Side-chain swaps in a nanobody designed against acyl carrier protein

The target is acyl carrier protein from Synechococcaceae, with the sequence: MGESLPDKQELQDRLIEILHRISGADPSTIKPESLLMEDIGIDSLGFYEILIEADTSFGIRIKEEDLLKFRTVADIQSHLESLDIQPTHAETT

The starting binder is a nanobody, numbered sequentially along its chain: QVQLQESGGGVVGPGGSLRLACAFSGRGFSVQIAAWFRQTPGEERDFVAAIGSDGGSTSYGDFVEGRFTITRDNAKNTVNLQMNFLKPEDTADYYCAARIRRPGRPAFTYWGQGTQVTVSS

Co-folded model of the target and the binder:
Amino acid sequence: MGESLPDKQELQDRLIEILHRISGADPSTIKPESLLMEDIGIDSLGFYEILIEADTSFGIRIKEEDLLKFRTVADIQSHLESLDIQPTHAETT
Amino acid sequence: QVQLQESGGGVVGPGGSLRLACAFSGRGFSVQIAAWFRQTPGEERDFVAAIGSDGGSTSYGDFVEGRFTITRDNAKNTVNLQMNFLKPEDTADYYCAARIRRPGRPAFTYWGQGTQVTVSS
């Protein structure tokens, strides 16, 4: 019987709040399959706000080249989860 | 309402330095992210640098390679870009941009009109 909740749910909740703040989109309408530009309305500077907020809020650094490949909310979530799971000494390649 | 004005552009030789400034005017808002972009005619805008609202979190475009530094001064309501070791490839119009939050609304992006930087030998 585990008391720990996955950090993934908190990460998802905070990501949705970040996207709401950037775009004004109703948090209840933001879904994993939502397209960042077409559905949520993230503009070009809004993408860079995601990058800054990930660093500020989670201590997670997103490379610009990866940032510009994101199409959906799920793309961001998966990328953050891959970085958040790795040890602080993780080898980068 | 909110106006962004760039300054500090000019002509400099290769290896030279310039300091760009972006001043925010108006009332009743807070500046969230601020950033610099650049554009050459006929090309898409390139990301140069961004700085978060606390002034501590920064990000840079890959082409910067440690040569530029973005800072912000909340007391003076300015964002600055120190550019060192300039190359001819850095020649462009430089635009400041910021996401501006007003009470009760999500932030929106505002742009300056640009300042030209020319690096030539």

All structures and effects on binding described here are computed predictions, and none is a measurement.

The first mutant swaps the binder's serine 57 to tyrosine in CDR2 and proline 106 to tyrosine in CDR3. Ser57 only grazes the target's Ile52 and Thr56, and Pro106 makes no consistent contact. Predicted binding is reduced relative to the starting design. The mutant cannot be placed on the target with confidence, so there are no contacts to explain the loss or assign it to either tyrosine.

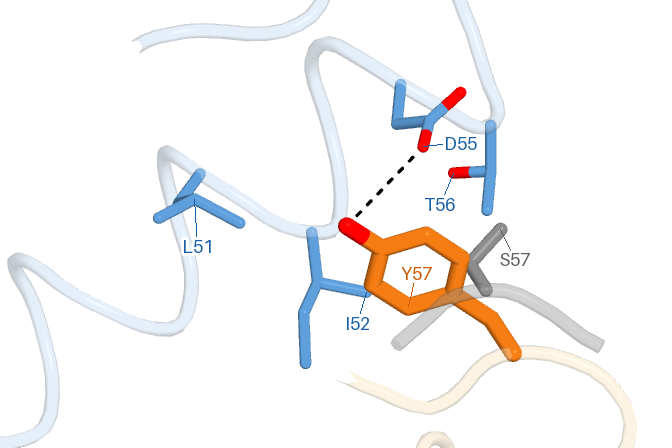
Serine 57 to tyrosine near the target's Leu51, Ile52, Asp55 and Thr56, with the old side chain gray, the new one orange and target residues blue. In every panel, a dashed line is a polar contact in that particular model; a bond that most other predictions lack is treated as absent in the text.

Again from the starting design, proline 106, which has no regular partner on the target, is swapped to phenylalanine. Predicted binding is essentially unchanged. The ring rests against the target's loop residue Gly24, a contact that seems too peripheral to matter, and the swap is not kept.

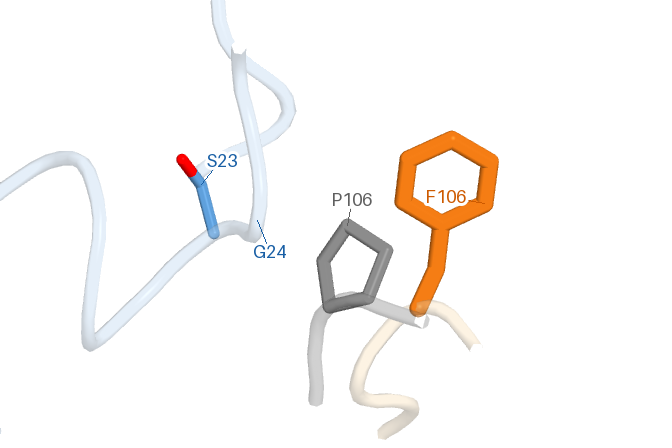
Proline 106 to phenylalanine beside the target's Ser23 and Gly24, with the old binder superimposed on the new pose.

In CDR1, isoleucine 33 is swapped to aspartate. The isoleucine lies against the target's helical residues Leu45, Tyr48, Glu49 and Ile52. Predicted binding is greatly reduced, and no reliable complex emerges. A carboxylate here would probably have to shed water against a largely nonpolar surface while facing the like charge of Glu49.

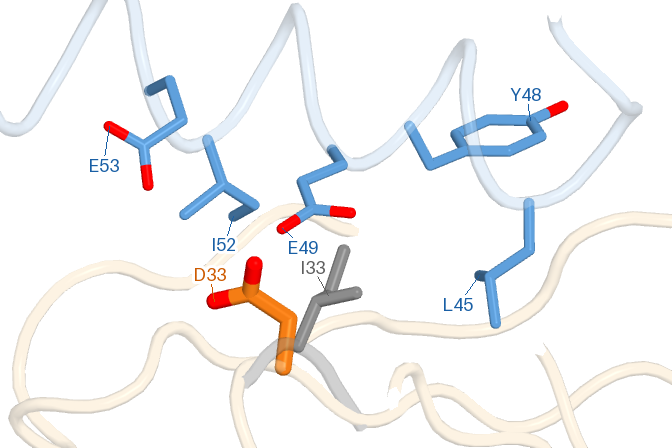
Isoleucine 33 to aspartate, overlaid on the earlier pose, with the target's Leu45, Tyr48, Glu49 and Ile52.

The next swap is threonine 109 to serine in CDR3, where the threonine hydrogen-bonds to the target's Asp43 and touches its Leu45. Predicted binding is improved. Serine keeps both interactions, although the binder's Ile33 loses touch with Leu45. The contacts do not account for the gain, but dropping a methyl group may let the hydroxyl fit more easily. This mutant becomes the best design so far.

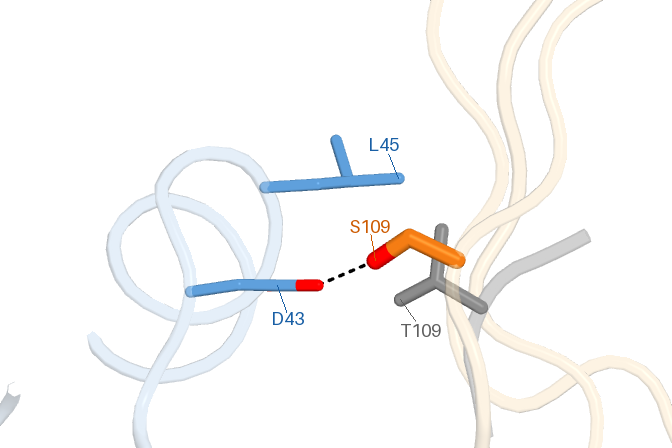
Threonine 109 to serine beside the target's Asp43 and Leu45.

With Ser109 in place, two CDR3 swaps are made together, alanine 97 to leucine and arginine 99 to tyrosine. Ala97 touches the target's Leu45. Arg99 forms salt bridges with the target's Asp43 and Glu49, hydrogen-bonds to the backbone of Ile22, and lies against Leu45, Gly46 and Glu49. Predicted binding is sharply reduced, with no dependable pose. Losing the positive charge and crowding Leu45 are both plausible causes, which this pair cannot separate.

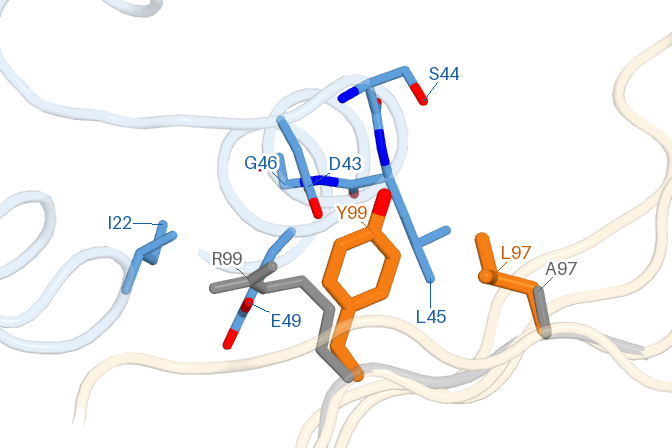
Arginine 99 to tyrosine and alanine 97 to leucine, overlaid on the earlier pose, with the target's Ile22, Asp43, Leu45 and Glu49.

Another mutant combines isoleucine 33 to phenylalanine with serine 57 to threonine. In the best design so far, Ile33 touches the target's Tyr48, Glu49 and Ile52, and Ser57 hydrogen-bonds to its Thr56. The pair improves predicted binding. Phe33 reaches Leu45 as well as the other three residues, while Thr57 keeps the hydrogen bond and adds packing against Ile52 and Asp55. The binder's framework residue Trp111 also meets Leu45. Fuller coverage of the helical surface probably explains the gain, though neither swap can be credited alone. Both are carried forward.

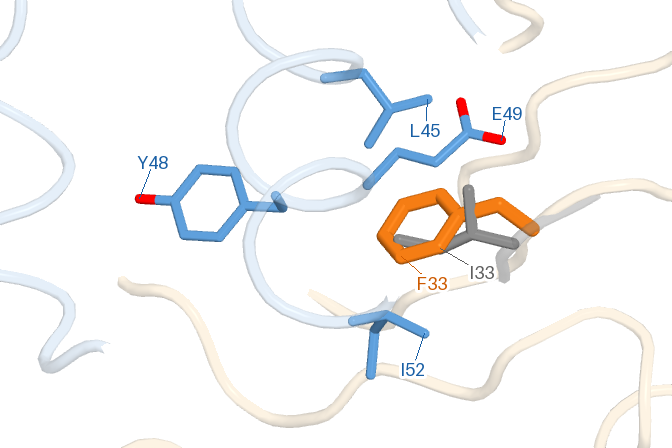
Isoleucine 33 to phenylalanine among the target's Leu45, Tyr48, Glu49 and Ile52.

Aspartate 54 to histidine in CDR2 is then paired with serine 109 to phenylalanine. Asp54 just brushes the target's Thr56, whereas Ser109 bonds to its Asp43 and touches Leu45. Predicted binding is reduced. His54 finds no lasting partner, and Phe109 touches Leu45 but cannot supply the hydrogen bond. The binder's Arg99 loses its contact with Leu45, and Arg99 and Arg101 lose their bonds to the target backbone at Ile22 and Arg21, respectively. The ring may displace CDR3, although the histidine could also contribute.

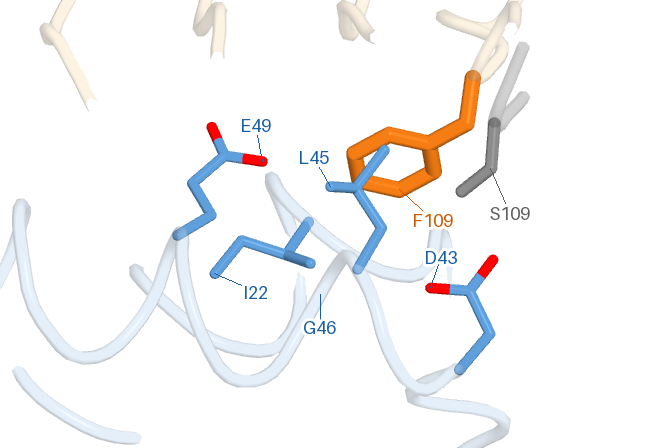
Serine 109 to phenylalanine with the target's Ile22, Asp43, Leu45 and Glu49.

Phenylalanine 33, which covers the target's Leu45, Tyr48, Glu49 and Ile52, is swapped to glutamate. The result is a large reduction in predicted binding, and the complex cannot be modelled with confidence. Glutamate reaches farther than aspartate but presumably has the same difficulty, bringing a negative charge to a nonpolar patch beside Glu49.

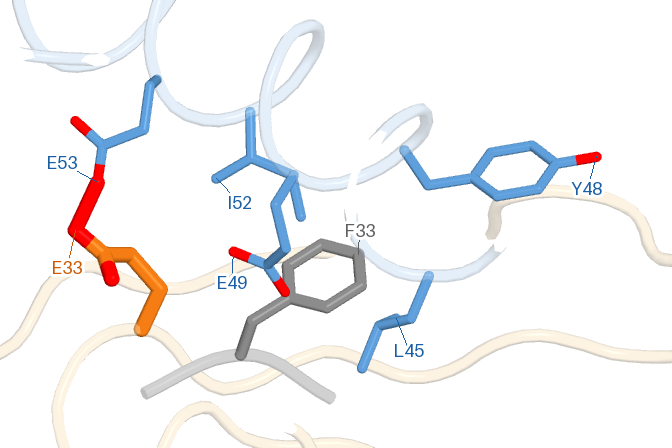
Phenylalanine 33 to glutamate among the target's Leu45, Tyr48, Glu49 and Ile52.

Serine 109, the hydrogen-bond partner of the target's Asp43 and a neighbor of its Leu45, is next swapped to asparagine. This reduces predicted binding. Asn109 retains both interactions, but the binder's Arg99 no longer rests on Leu45. The hydrogen bond alone therefore seems insufficient, and the larger amide may disturb the packing around it.

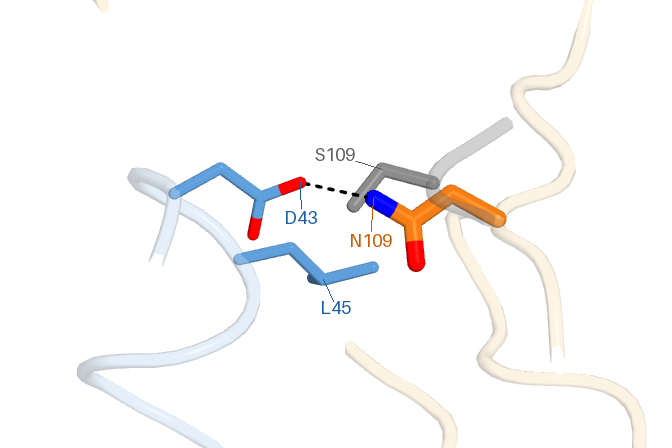
Serine 109 to asparagine beside the target's Asp43 and Leu45.

In CDR2, alanine 50 touches the target's Ile52, and the next mutant swaps this alanine to isoleucine. Predicted binding is strongly reduced. Ile50 itself reaches Tyr48, Glu49 and Ile52, but the binder's Phe33 leaves Leu45 and Tyr48 and picks up the target's Glu53, and Thr57 loses its bond to Thr56. The added bulk appears to win contacts by pushing its neighbors out of better ones.

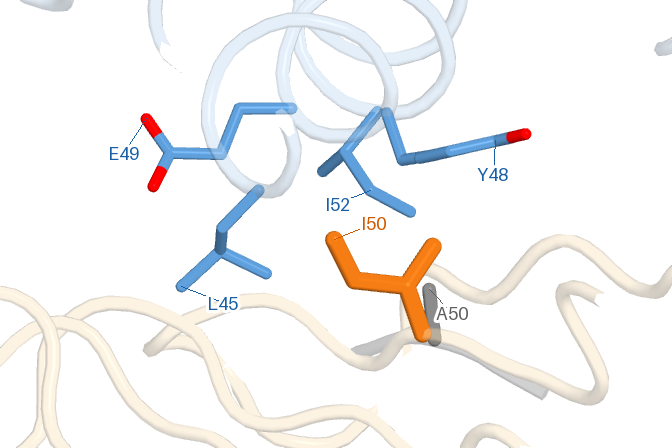
Alanine 50 to isoleucine with the target's Leu45, Tyr48, Glu49 and Ile52.

Arginine 99 to tyrosine is now made alone, at the position that pairs with the target's Asp43 and Glu49, bonds to the Ile22 backbone and touches Leu45. Predicted binding is reduced by a wide margin. Tyr99 lies against Ile22 and Leu45 but makes neither the salt bridges nor the backbone bond. A neutral ring evidently cannot stand in for a positive group between two carboxylates.

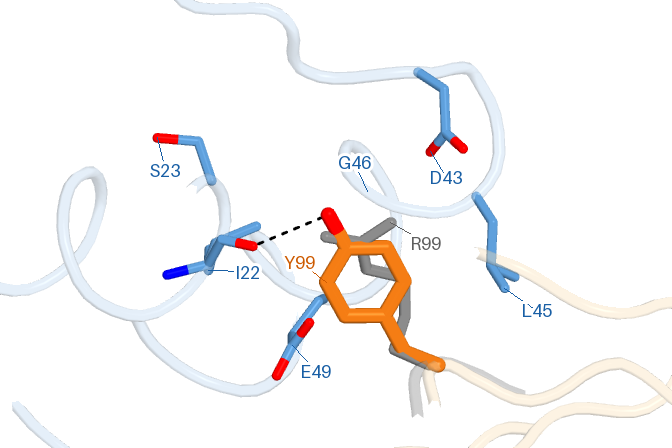
Arginine 99 to tyrosine with the target's Ile22, Asp43, Leu45 and Glu49.

The following mutant joins arginine 99 to tyrosine with phenylalanine 33 to tyrosine. Arg99 bridges the target's Asp43 and Glu49, and Phe33 spans its Leu45, Tyr48, Glu49 and Ile52. Predicted binding is again greatly reduced, this time without a trustworthy pose. Since Tyr99 causes a large loss by itself, little can be learned about the added hydroxyl at position 33.

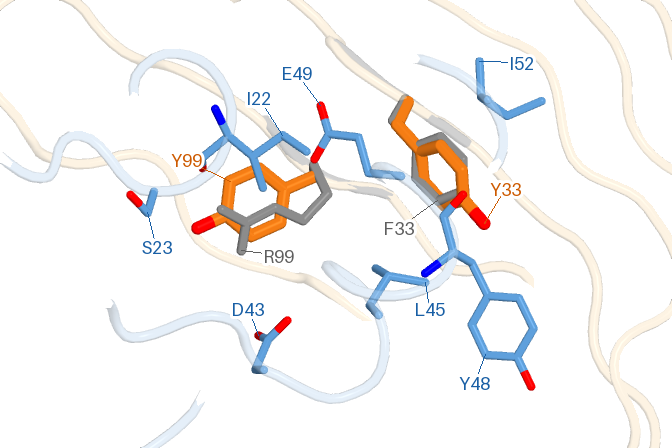
Arginine 99 to tyrosine and phenylalanine 33 to tyrosine, overlaid on the earlier pose, with the target's Asp43, Leu45, Tyr48, Glu49 and Ile52.

Threonine 57 to glutamate is combined with arginine 99 to asparagine. Thr57 touches the target's Ile52 and Asp55 and bonds to its Thr56, while Arg99 holds the two salt bridges and the bond to Ile22. Together the swaps markedly reduce predicted binding. Glu57 merely touches Thr56, Asn99 makes only a hydrogen bond to Glu49, and the binder's framework residue Phe47 parts from the target's Glu64. The lost salt bridges probably matter, and a new negative charge near Asp55 may add to the cost.

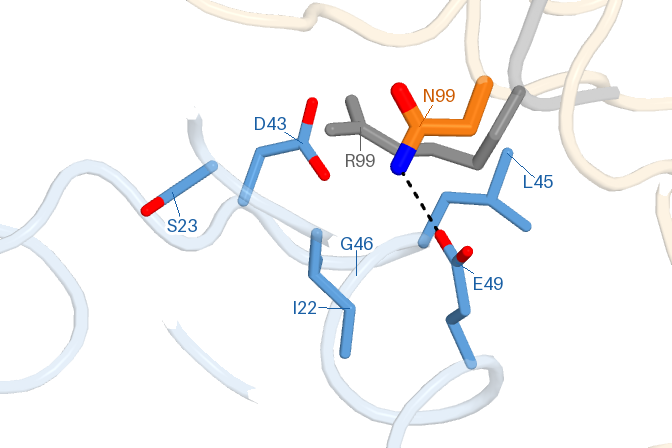
Arginine 99 to asparagine with the target's Ile22, Asp43, Leu45 and Glu49.

Phenylalanine 33, still seated on the target's Leu45, Tyr48, Glu49 and Ile52, is swapped to methionine. Predicted binding is improved. Met33 touches the same four residues, and the binder's Arg99 gains a contact with the target's Gly46. A flexible nonpolar chain may follow this surface more closely than a rigid ring and leave the arginine room to settle. The mutant is adopted as the best design so far.

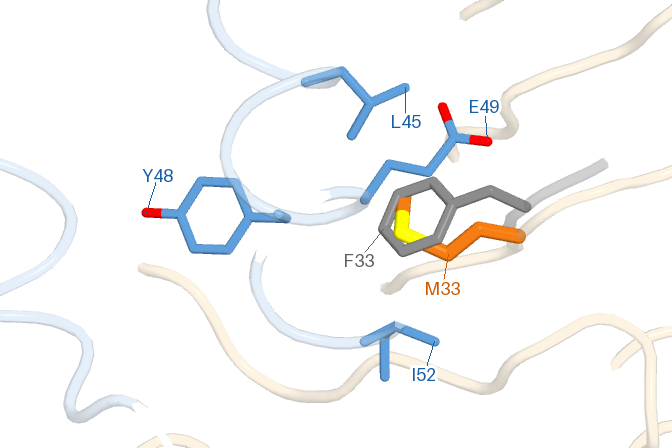
Phenylalanine 33 to methionine among the target's Leu45, Tyr48, Glu49 and Ile52.

Methionine 33 to arginine is next made together with serine 59 to arginine in CDR2. Met33 covers the target's patch from Leu45 to Ile52, and Ser59 lightly touches its Leu51 and Ile52. Predicted binding is heavily reduced, and the pose becomes uncertain. Although the target is acidic, both long, charged side chains would face largely nonpolar surface, and either could be responsible.

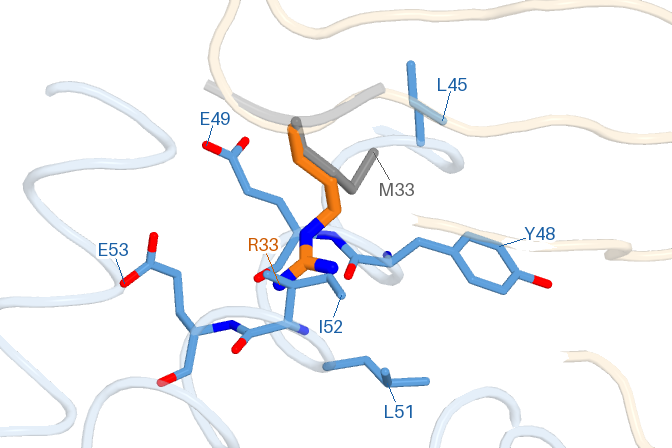
Methionine 33 to arginine, overlaid on the earlier pose, with the target's Leu45, Tyr48, Glu49, Leu51 and Ile52.

Alanine 97, whose methyl group meets the target's Leu45, is swapped to methionine. A large reduction in predicted binding follows. Met97 still touches Leu45, but the binder's Met33 and Arg99 both lose that contact, and Ser109 loses its bond to the target's Asp43. The longer side chain probably fills space that Leu45 needs in order to nestle among several binder residues.

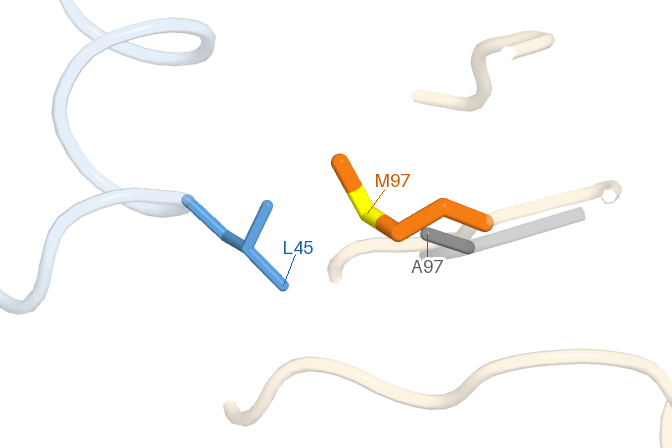
Alanine 97 to methionine against the target's Leu45.

Serine 109 to glycine removes the side chain that bonds to the target's Asp43 and touches its Leu45. Predicted binding is reduced. Gly109 only skims these two residues, which suggests that the advantage of serine depends on its hydroxyl as well as its small size.

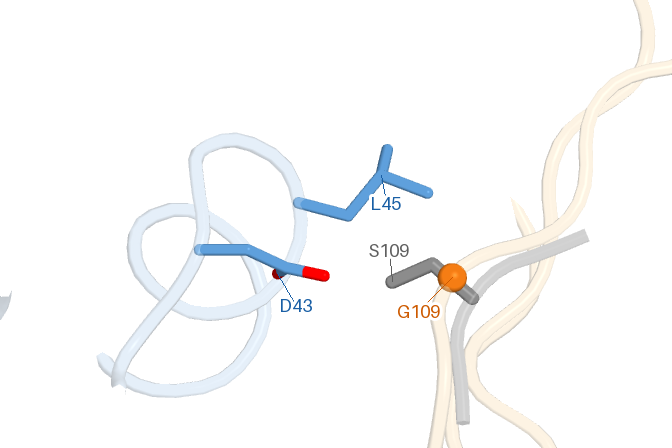
Serine 109 to glycine beside the target's Asp43 and Leu45.

Two adjacent CDR3 swaps are serine 109 to isoleucine and tyrosine 110 to lysine. Ser109 contacts the target's Asp43 and Leu45, and Tyr110 makes only glancing contact with Leu45. Predicted binding is severely reduced. Ile109 touches both target residues without a hydrogen bond, and Lys110 has no stable partner. The binder's Ala97 and Arg99 come away from Leu45, and Arg99 loses its bond to the target's Ile22. Bulk at position 109 may again disturb CDR3, but the lysine's share is unknown.

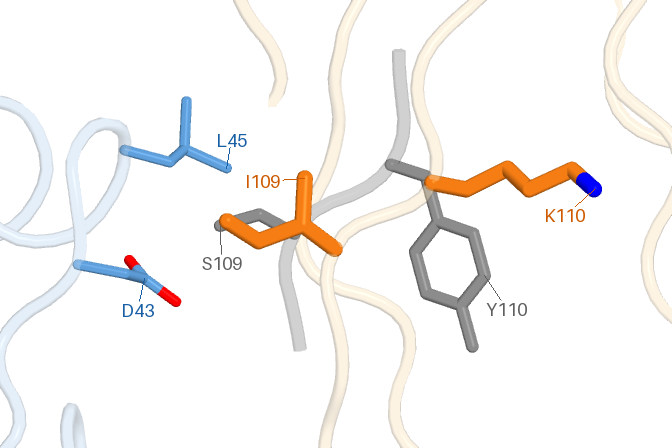
Serine 109 to isoleucine and tyrosine 110 to lysine with the target's Asp43 and Leu45.

Proline 106, which in the best design so far rests on the target's Gly24, is swapped to threonine. Predicted binding stays about the same. Thr106 hydrogen-bonds to the target backbone at Ser23 and Gly24, while the binder's Arg99 loses its contact with the target's Gly46. Bonds at the edge of an interface may do little more than replace bonds to water, and the proline is retained.

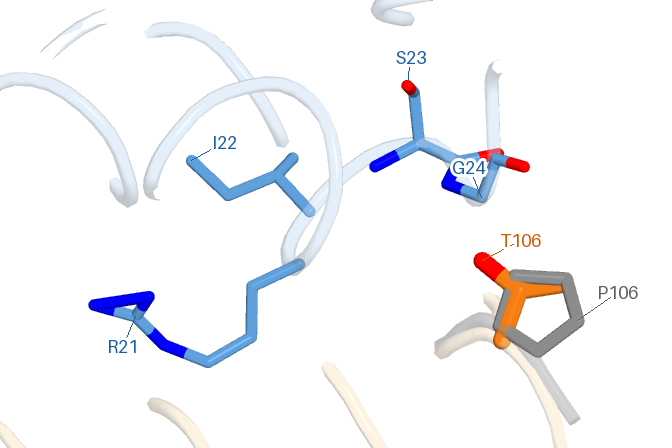
Proline 106 to threonine with the target's Arg21, Ile22, Ser23 and Gly24.

The best design overall carries isoleucine 33 to methionine, serine 57 to threonine and threonine 109 to serine. Its interface is modelled with confidence, and its predicted binding is greatly improved over the start. Its sequence is: QVQLQESGGGVVGPGGSLRLACAFSGRGFSVQMAAWFRQTPGEERDFVAAIGSDGGTTSYGDFVEGRFTITRDNAKNTVNLQMNFLKPEDTADYYCAARIRRPGRPAFSYWGQGTQVTVSS

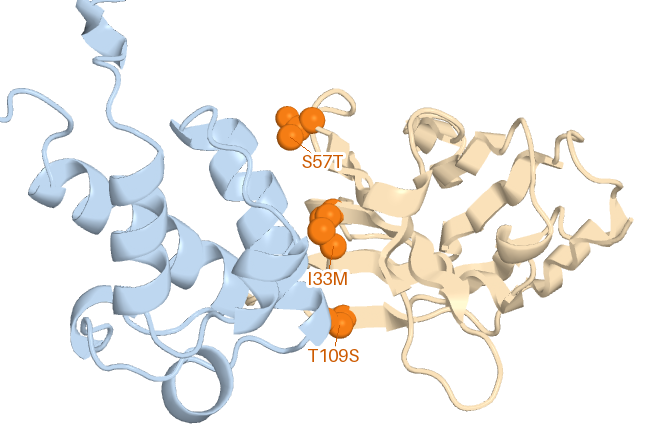
The final complex, with the target pale blue, the binder pale orange and the side chains that differ from the start as orange spheres.

Against this target, the predictions favor close nonpolar packing on the helical surface of Leu45, Tyr48 and Ile52, together with a positive charge between Asp43 and Glu49. On the binder, position 33 does best with methionine among the residues tried, and the framework residues Phe37, Phe47 and Trp111 complete the nonpolar face, although they were never varied. Arginine is favored at position 99, where it joins both target carboxylates and the Ile22 backbone, while the untested Arg101 holds the target backbone at Arg21. Position 109 prefers the small hydroxyl of serine for Asp43. Threonine suits position 57 beside the target's Thr56, though it was introduced only as part of a pair, and position 106 accepts phenylalanine or threonine without benefit. The predictions argue against negative charge at position 33, loss of the arginine at 99, bulk in place of the alanines at 50 and 97, and either enlarging or removing the side chain at 109.